The target is a CRM domain-containing protein: MLTGKQRAFLRSIANGIKPITQIGKEGVTDAFLKQLGDALEAREIVKVTVLENSGLDVKDCANEVAQSLRAEFVQAIGSKFTIYRKSKDKPVISIPKK

The starting binder is an antibody Fv: VH: QVQLQESGPGLVKPSETLSLTCTVSGFSVTSHFLHWVRQAPGKGLEWLGVIFGEKNTYYNTPFTSRLTISVDTSKNQFSLKLSSVTAADTAVYYCARQSSTGFDHWGQGTLVTVSS VL: EIVLTQSPDFQSVTPKEKVTITCRASQSVDDFLHWYQQKPDQSPKLLIKQASTLLSGIPSRFSGSGSGTDFTLTINSLEAEDAATYYCQQGFSRPRTFGQGTKLEIK

In silico complex, binder last:
């Protein structure tokens, strides 16, 4: 579980990254979750756009996707959300100590 | 107009399987995060689990071995099966739709009594 | 699992007075905290989502505040129809959890 200091640090990174994928009219599919999980392992932090045609609430997507991938919710702003998961094998982000 | 309606037998014998269906209208069962919640008589609310898409589920810890939530897209329904029931499973069962991580639409609820 | 503790469990209140119900989470839920009203033999009704957002059709005498671990539901001028049980619910983590409930009665 992230501390407030750690979450604030991750939010600063999130502000500077571009979305790597999006959720559209097919919604949150198994294929999407697999692909996003692979991206999390490689990048540790990912941003996703929830398209209006999905009919889905951005905070619902952020929360449920993070829970399904055992990732941490970082932020949801506008149509985009950011999640974080430390890589098992190759950590690349040095988060502040607790 | 968004509506959810529970249906199923109101009486189930101990050790058998409780089976309920939620029929939804005004949205597709695959387009939202859908939940089952129950309330034993005179008690509080207990979250059972969530389903989204056709097969992505998560069940509350006490129920992981007994609970199955599934979707029938052709009928626009989602269902709950709870195996090996006891009197402790007597409750009003609700289906609900998620919005902003709360539950903005609920079914009317159906009482299921577990009794011999 | 995140435990939500409501206070009080029960309150008898004079009409037109202000009522305050609290919900304390065992760990932070950010603003993913929701309030429900449940009348006898009815399903729960969402009043306030995400700590402070009043749902359409809910009277303005209801309001919510808080973030993190400490949350408050306020009924500014209680009416007889507000007699009900009130629940908080967190949507931050799985499993989803509810507070134990607060029953309001009218004197």
């Amino acid at each position: 579980m992230l501390t407030g200091k750690q979450r604030a640090f991750l939010r600063s990174i999130a502000n500077g990254i571009k979305p790597i994928t999006q959720i559209g009219k097919e919604g949150v599919t198994d294929a999407f979750l697999k692909q996003l999980g692979d991206a999390l392992e490689a990048r540790e932090i990912v941003k996703v756009t929830v398209l209006e045609n999905s009919g889905l609430d951005v905070k619902d997507c952020a929360n449920e996707v993070a829970q399904s991938l055992r990732a941490e919710f970082v932020q949801a702003i506008g149509s985009k959300f950011t999640i974080y998961r430390k890589s098992k094998d190759k950590p690349v982000i040095s988060i502040p100590k607790k | 107009q968004v509506q959810l309606q529970e249906s199923g037998p109101g009486l189930v014998k101990p050790s058998e399987t409780l089976s309920l269906t939620c029929t939804v209208s005004g949205f597709s069962v695959t387009s939202h995060f859908l939940h089952w919640v129950r309330q034993a008589p005179g008690k509080g609310l207990e979250w059972l689990g969530v389903i989204f898409g056709e097969k992505n589920t998560y069940y509350n810890t006490p129920f992981t071995s007994r609970l199955t939530i599934s979707v029938d897209t052709s009928k626009n329904q989602f269902s709950l099966k709870l195996s090996s029931v006891t009197a402790a499973d007597t409750a009003v069962y609700y289906c609900a739709r998620q919005s902003s991580t709360g539950f903005d639409h609920w079914g009317q609820g159906t009482l299921v009594t577990v009794s011999s | 699992e995140i435990v939500l503790t409501q206070s009080p469990d029960f309150q008898s209140v004079t009409p037109k007075e202000k009522v305050t119900i609290t919900c304390r989470a065992s760990q932070s839920v950010d603003d993913f905290l929701h309030w429900y009203q449940q009348k006898p033999d009815q399903s729960p009704k969402l009043l306030i989502k995400q700590a402070s957002t009043l749902l359409s059709g809910i009277p303005s005498r209801f309001s919510g505040s808080g973030s993190g671990t400490d949350f408050t539901l306020t009924i500014n001028s209680l009416e007889a129809e507000d007699a009900a049980t009130y629940y908080c619910q967190q949507g931050f983590s799985r499993p989803r959890t509810f507070g134990q409930g607060t029953k309001l009665e009218i004197k």

The site combines helical residues D30, L33, S54, K59, D60, N63, E64, Q67 and S68 with the loop stretches K25 to T29 and G55 to D57. Binder residues are marked HC (heavy chain) or LC (light chain), unmarked residues are the target's, and numbering is sequential along each chain. All structures and effects on binding are computed, not measured. Each step is compared with the reference, the best design so far.

Are HC F33K and LC R96Y worth making?

Result: Probably not; binding is predicted to fall sharply. In the reference, HC F33 rests against D60, C61 and E64, while LC R96 hydrogen-bonds to N63 and forms a salt bridge with E64. The variant cannot be placed reliably, so its contacts are unknown.

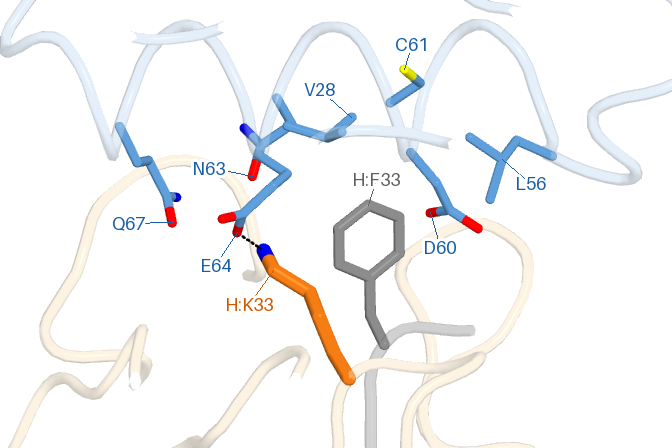
HC F33K near D60, C61 and E64, with the old side chain gray, the new one orange and target residues blue. These views use one predicted model apiece and draw its polar contacts as dashes; the description keeps to bonds found in a majority of the models.

Do LC R94T and LC R96Y strengthen binding?

Result: No, predicted binding gets much weaker. Both arginines pair with E64, and LC R94 also reaches Q67 and S68. No dependable pose emerges, plausibly because E64 loses its positive partners.

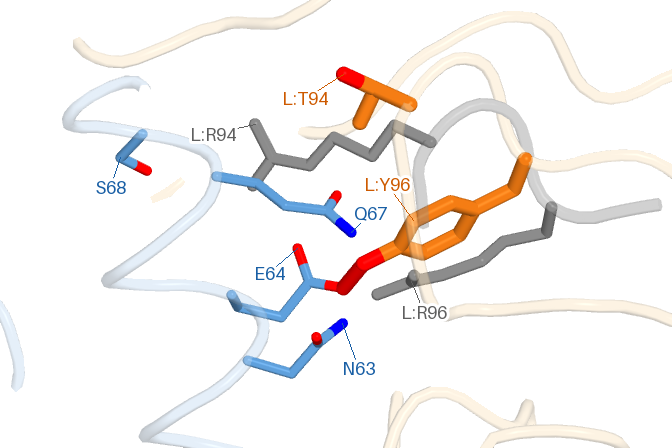
LC R94T and LC R96Y beside N63, E64, Q67 and S68.

If the binder carried HC K55S and LC F32W, would it bind more strongly?

Result: Yes, stronger binding is predicted, and this becomes the reference. HC S55 replaces a salt bridge to D30 with a hydrogen bond. The broader LC W32 ring keeps K59 and F73 and adds N63, while LC Q50 gains a hydrogen bond to K59. Either substitution could be responsible.

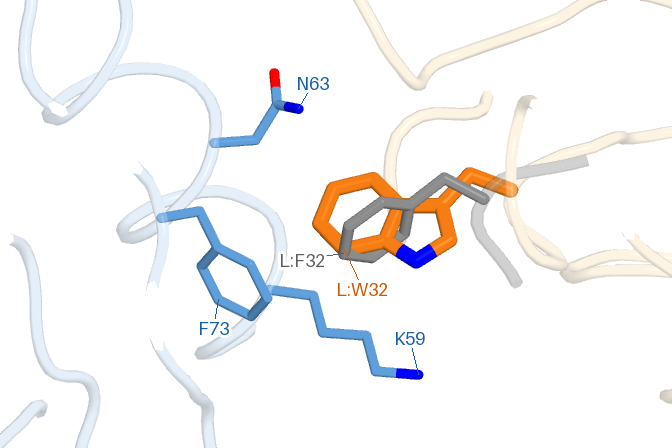
LC F32W with K59, N63 and F73.

Suppose HC F33Y and HC G53R are introduced. What happens?

Result: Binding is predicted to weaken. HC R53 hydrogen-bonds to the backbone of K25 and E26, but the binder shifts. HC Y33 loses the phenylalanine's contacts with V28, L56 and C61, and HC F52 leaves V28 and L33. The new polar bonds may not repay the lost nonpolar packing.

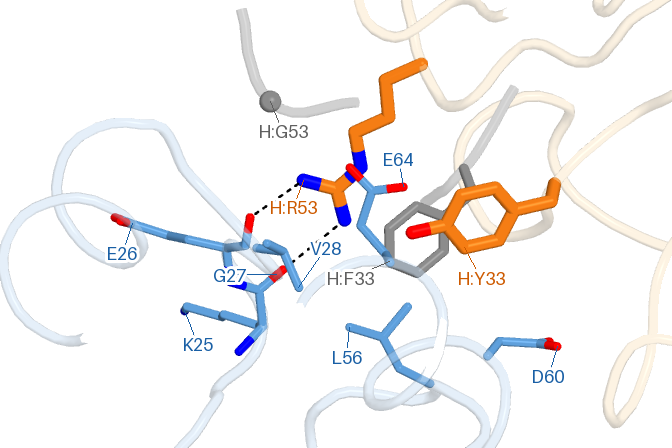
HC F33Y and HC G53R with K25, E26, V28, D60 and E64.

If only improvements count, does LC R94N qualify?

Result: It doesn't; predicted binding drops steeply. Asparagine keeps the Q67 contacts, but offers E64 only a neutral hydrogen bond and no longer bonds to S68. This lone substitution suggests that arginine's charge and reach matter here.

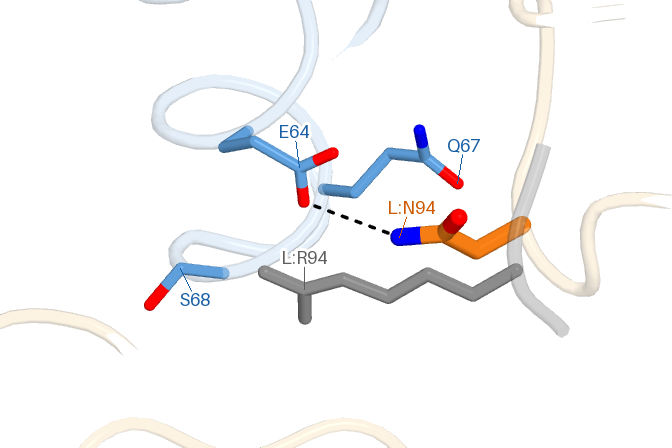
LC R94N facing E64, Q67 and S68.

What about HC T101G: is it worth it?

Result: Probably, yes. A gain in binding is predicted, and the substitution is carried forward. Glycine keeps the backbone hydrogen bond to D60 while giving up packing against N63. Some LC contacts go, but the backbones of HC E54 and HC S55 now bond to D30. Removing the side chain may let the heavy-chain loops settle better.

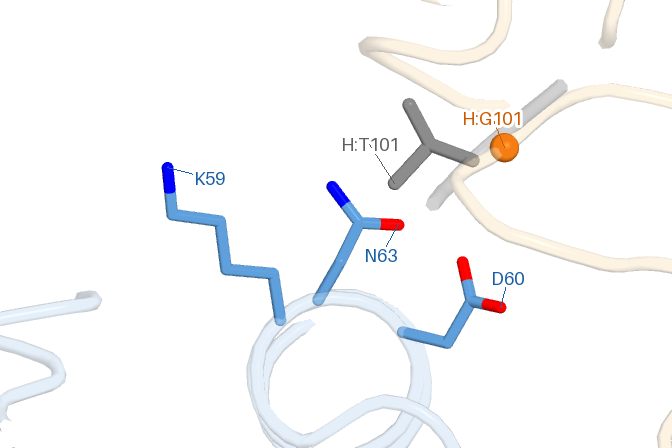
HC T101G next to K59, D60 and N63.

Do HC T30S and HC Q98K tighten binding?

Result: No, predicted binding stays about the same, so the reference stands. HC position 30 only grazes E26 either way. HC K98 turns hydrogen bonds with D60 and E64 into salt bridges, whose benefit may be offset by the cost of burying a charge.

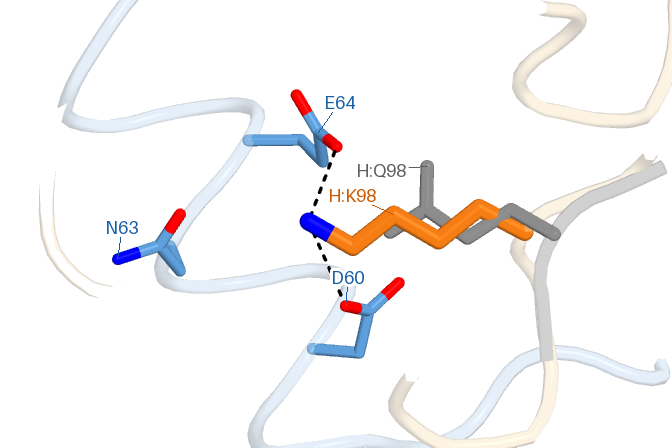
HC Q98K with D60, N63 and E64.

If the binder carried HC F33R, would binding get stronger?

Result: No, it is expected to weaken greatly. The phenylalanine lies among V28, L56, D60, C61 and E64, and with arginine there is no trustworthy pose. Despite the nearby acids, this spot appears to prefer a nonpolar ring.

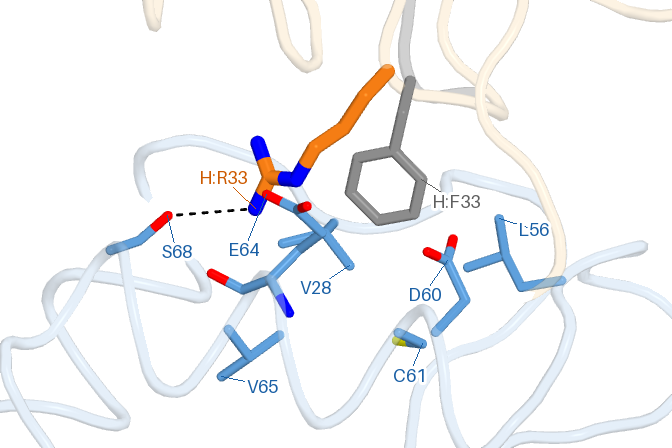
HC F33R amid V28, L56, D60, C61 and E64.

Suppose HC F33Y comes with LC R94T. How does binding respond?

Result: It is predicted to weaken severely. The pair adds a hydroxyl to the ring beside V28 and L56 and removes a salt bridge to E64. The variant's placement is too uncertain to show what replaces those contacts.

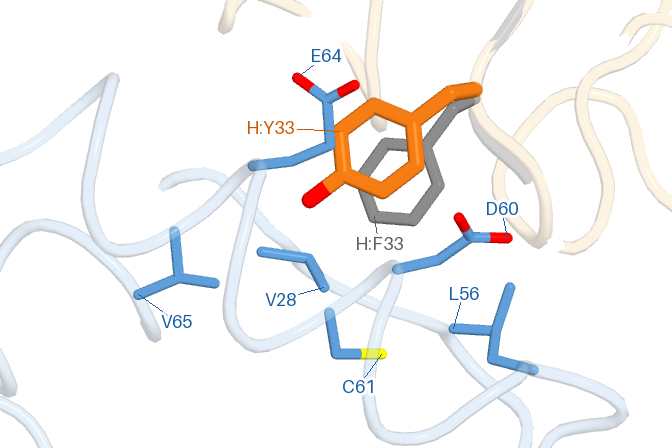
HC F33Y, laid onto the earlier design's pose, near V28, L56 and E64.

On a budget reserved for better binders, does HC G53S qualify?

Result: It doesn't; computed binding goes down. Glycine only brushes V28, T29 and D30. Serine hydrogen-bonds to D30, but HC E54 loses its backbone bond there and HC H32 loses contact with L56. A side chain may disturb a loop shape that glycine permits.

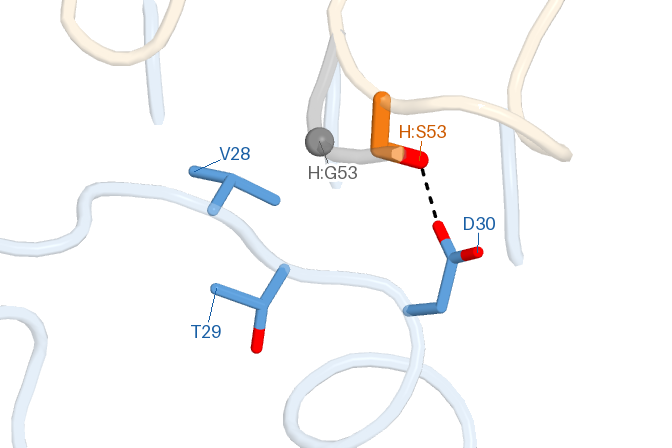
HC G53S beside V28, T29 and D30.

Is HC F33K together with LC R96S worth a try?

Result: Probably not; a large fall in binding is predicted. In a shifted pose, HC K33 pairs with E64 and bonds to N63 and Q67, abandoning the ring's packing against V28 and L56. LC S96 keeps neither of the arginine's links to N63 and E64. The new salt bridge apparently cannot cover these losses.

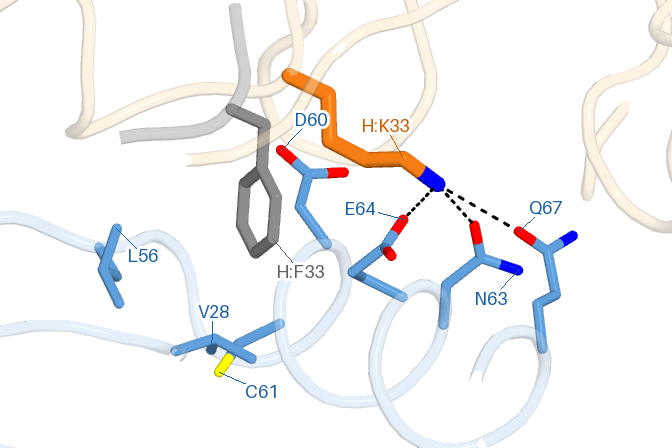
HC F33K with V28, L56, N63, E64 and Q67.

Do HC N56W and HC Q98H strengthen binding?

Result: No, modelled binding gets far weaker. HC N56 bonds to D30 and touches L33, while HC Q98 bonds to D60 and E64. Rings may fit these polar spots poorly, but without a reliable pose the cause stays open.

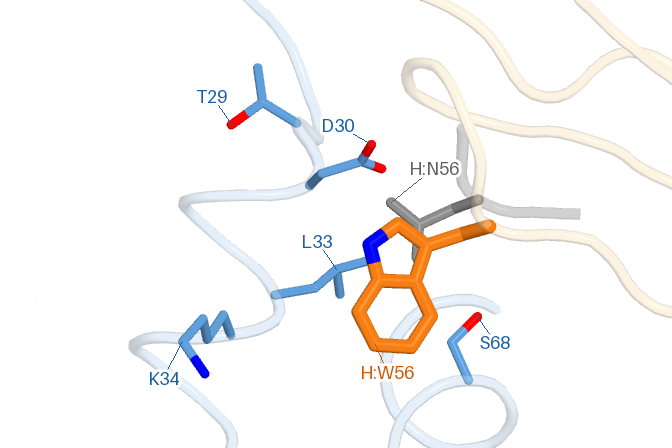
HC N56W near T29, D30 and L33.

With HC S55T and LC S93T, would binding get stronger?

Result: No, it is expected to stay about level, and neither is kept. HC T55 preserves serine's bonds to D30, as its shared hydroxyl allows. LC T93 adds a hydrogen bond to Q67 without evident benefit.

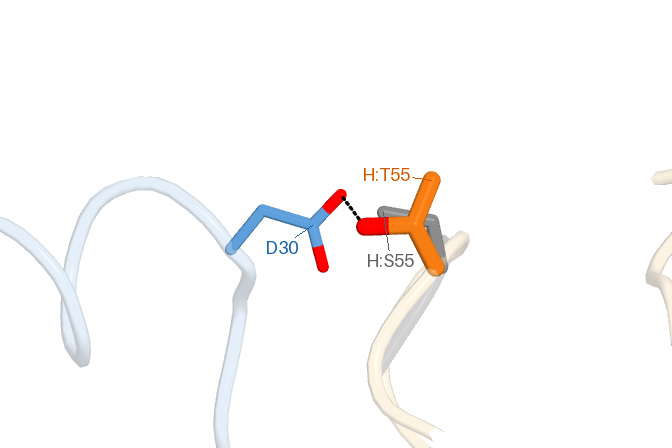
HC S55T next to D30.

Suppose this step introduces HC V29S. What happens to binding?

Result: Little change is predicted, and the reference stays. Neither valine nor serine makes lasting contact with the target, which probably explains the indifference.

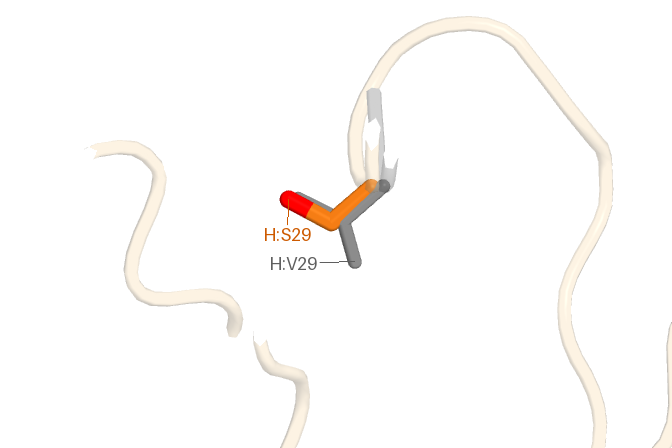
HC V29S, with no target residue close enough to draw.

Do HC H32Y and LC W32F qualify as an improvement?

Result: They do; predicted binding goes up, making this the reference. Where histidine touches L56, HC Y32 lies against both G55 and L56 and hydrogen-bonds to the S54 backbone. LC F32, the starting residue, retains K59 and N63. Elsewhere, HC S31 bonds to the K25 backbone, and HC S99 and LC Q50 replace HC S100 as partners of D57. The contacts point toward the tyrosine, though this step does not isolate it.

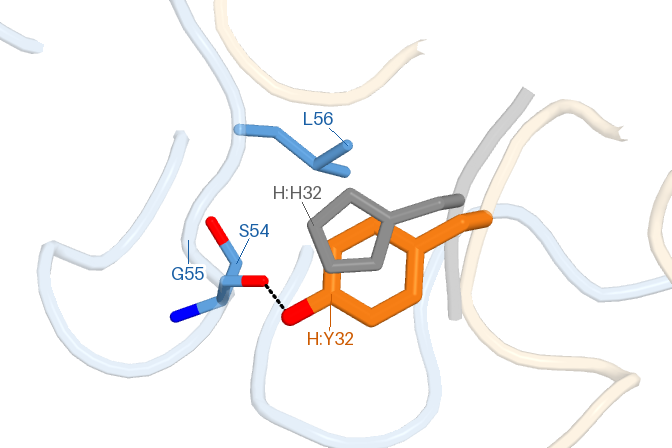
HC H32Y alongside S54, G55 and L56.

Would LC Q50A plus LC R94H be worthwhile?

Result: Probably not; binding is predicted to fall. Alanine drops the hydrogen bond to D57. Histidine still bonds to E64 and, through its backbone, to Q67, but lacks the salt bridge and the S68 bond. Both substitutions may contribute.

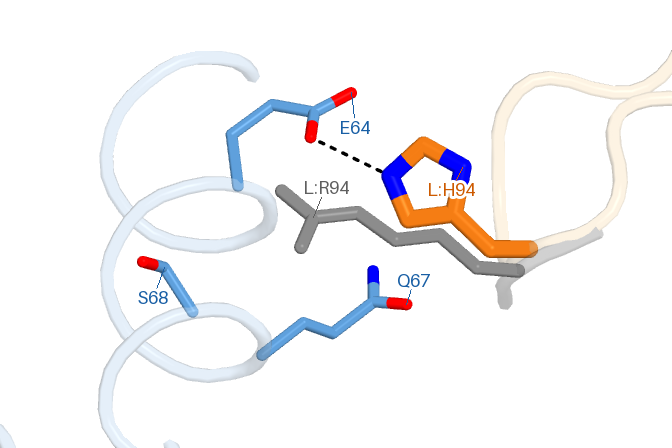
LC R94H with E64, Q67 and S68.

Do LC F92V and LC R94G make binding stronger?

Result: No, predicted binding is much weaker. LC position 92 loses its backbone bonds to N63 and Q67, and LC G94 keeps only its backbone bond to Q67. The loop appears to lose much of its hold on the helix.

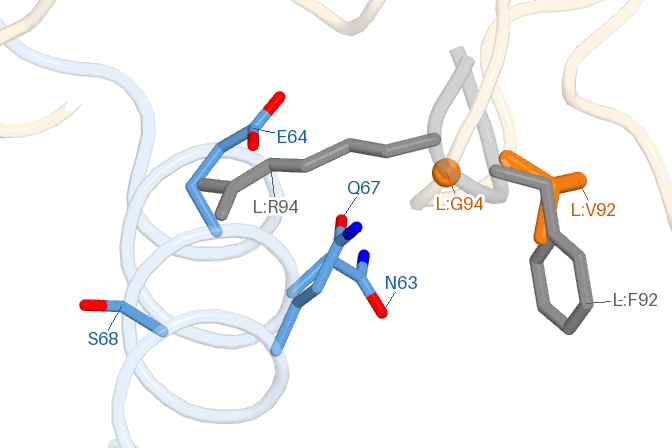
LC F92V and LC R94G near N63, E64, Q67 and S68.

If the binder carried HC S99M and LC R96V, would it bind better?

Result: No, a large loss of binding is expected. HC M99 touches G55 but forfeits the backbone pairing with D57, and valine cannot replace the salt bridge from LC R96 to E64. The added packing seems a poor exchange.

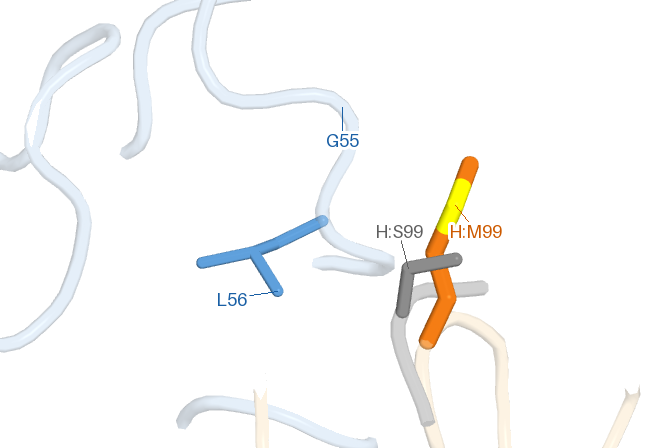
HC S99M beside G55 and L56.

The best design overall carries HC H32Y, HC K55S and HC T101G, and is predicted to bind far better than the start: VH: QVQLQESGPGLVKPSETLSLTCTVSGFSVTSYFLHWVRQAPGKGLEWLGVIFGESNTYYNTPFTSRLTISVDTSKNQFSLKLSSVTAADTAVYYCARQSSGGFDHWGQGTLVTVSS VL: EIVLTQSPDFQSVTPKEKVTITCRASQSVDDFLHWYQQKPDQSPKLLIKQASTLLSGIPSRFSGSGSGTDFTLTINSLEAEDAATYYCQQGFSRPRTFGQGTKLEIK

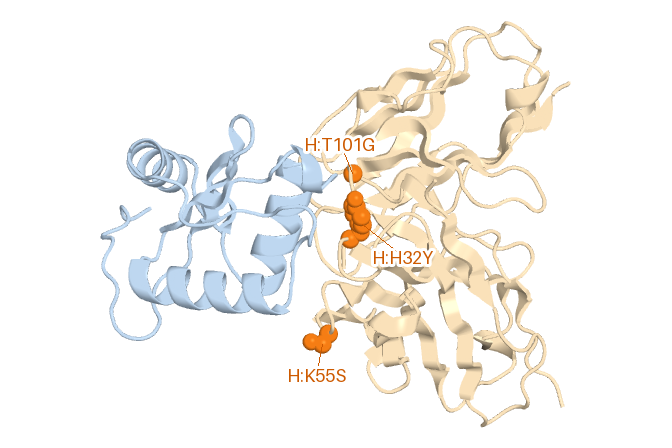
The whole final complex, with the target pale blue, the binder pale orange and side chains that differ from the start as orange spheres.

Against this target, the predictions favor a nonpolar center ringed by polar partners. HC F33 and HC F52 supply aromatic rings for V28, L33 and L56, with HC Y32 extending the cover to G55. E64 is best served by long, positive side chains at LC R94 and LC R96, though only LC R94 is tested alone. HC Q98 offers hydrogen bonds to D60 and E64, LC D31 pairs with K59, and the backbones of LC G91 and LC F92 hold N63. D30 suits small polar partners, namely serine or threonine at HC 55 and asparagine at HC 56, and glycine is preferred at HC 53 and HC 101.

The predictions disfavor charge at HC 33, and every variant with tyrosine there or without either LC arginine also fares worse. They give little reason to add a hydrogen bond or salt bridge at the expense of existing packing or backbone contacts.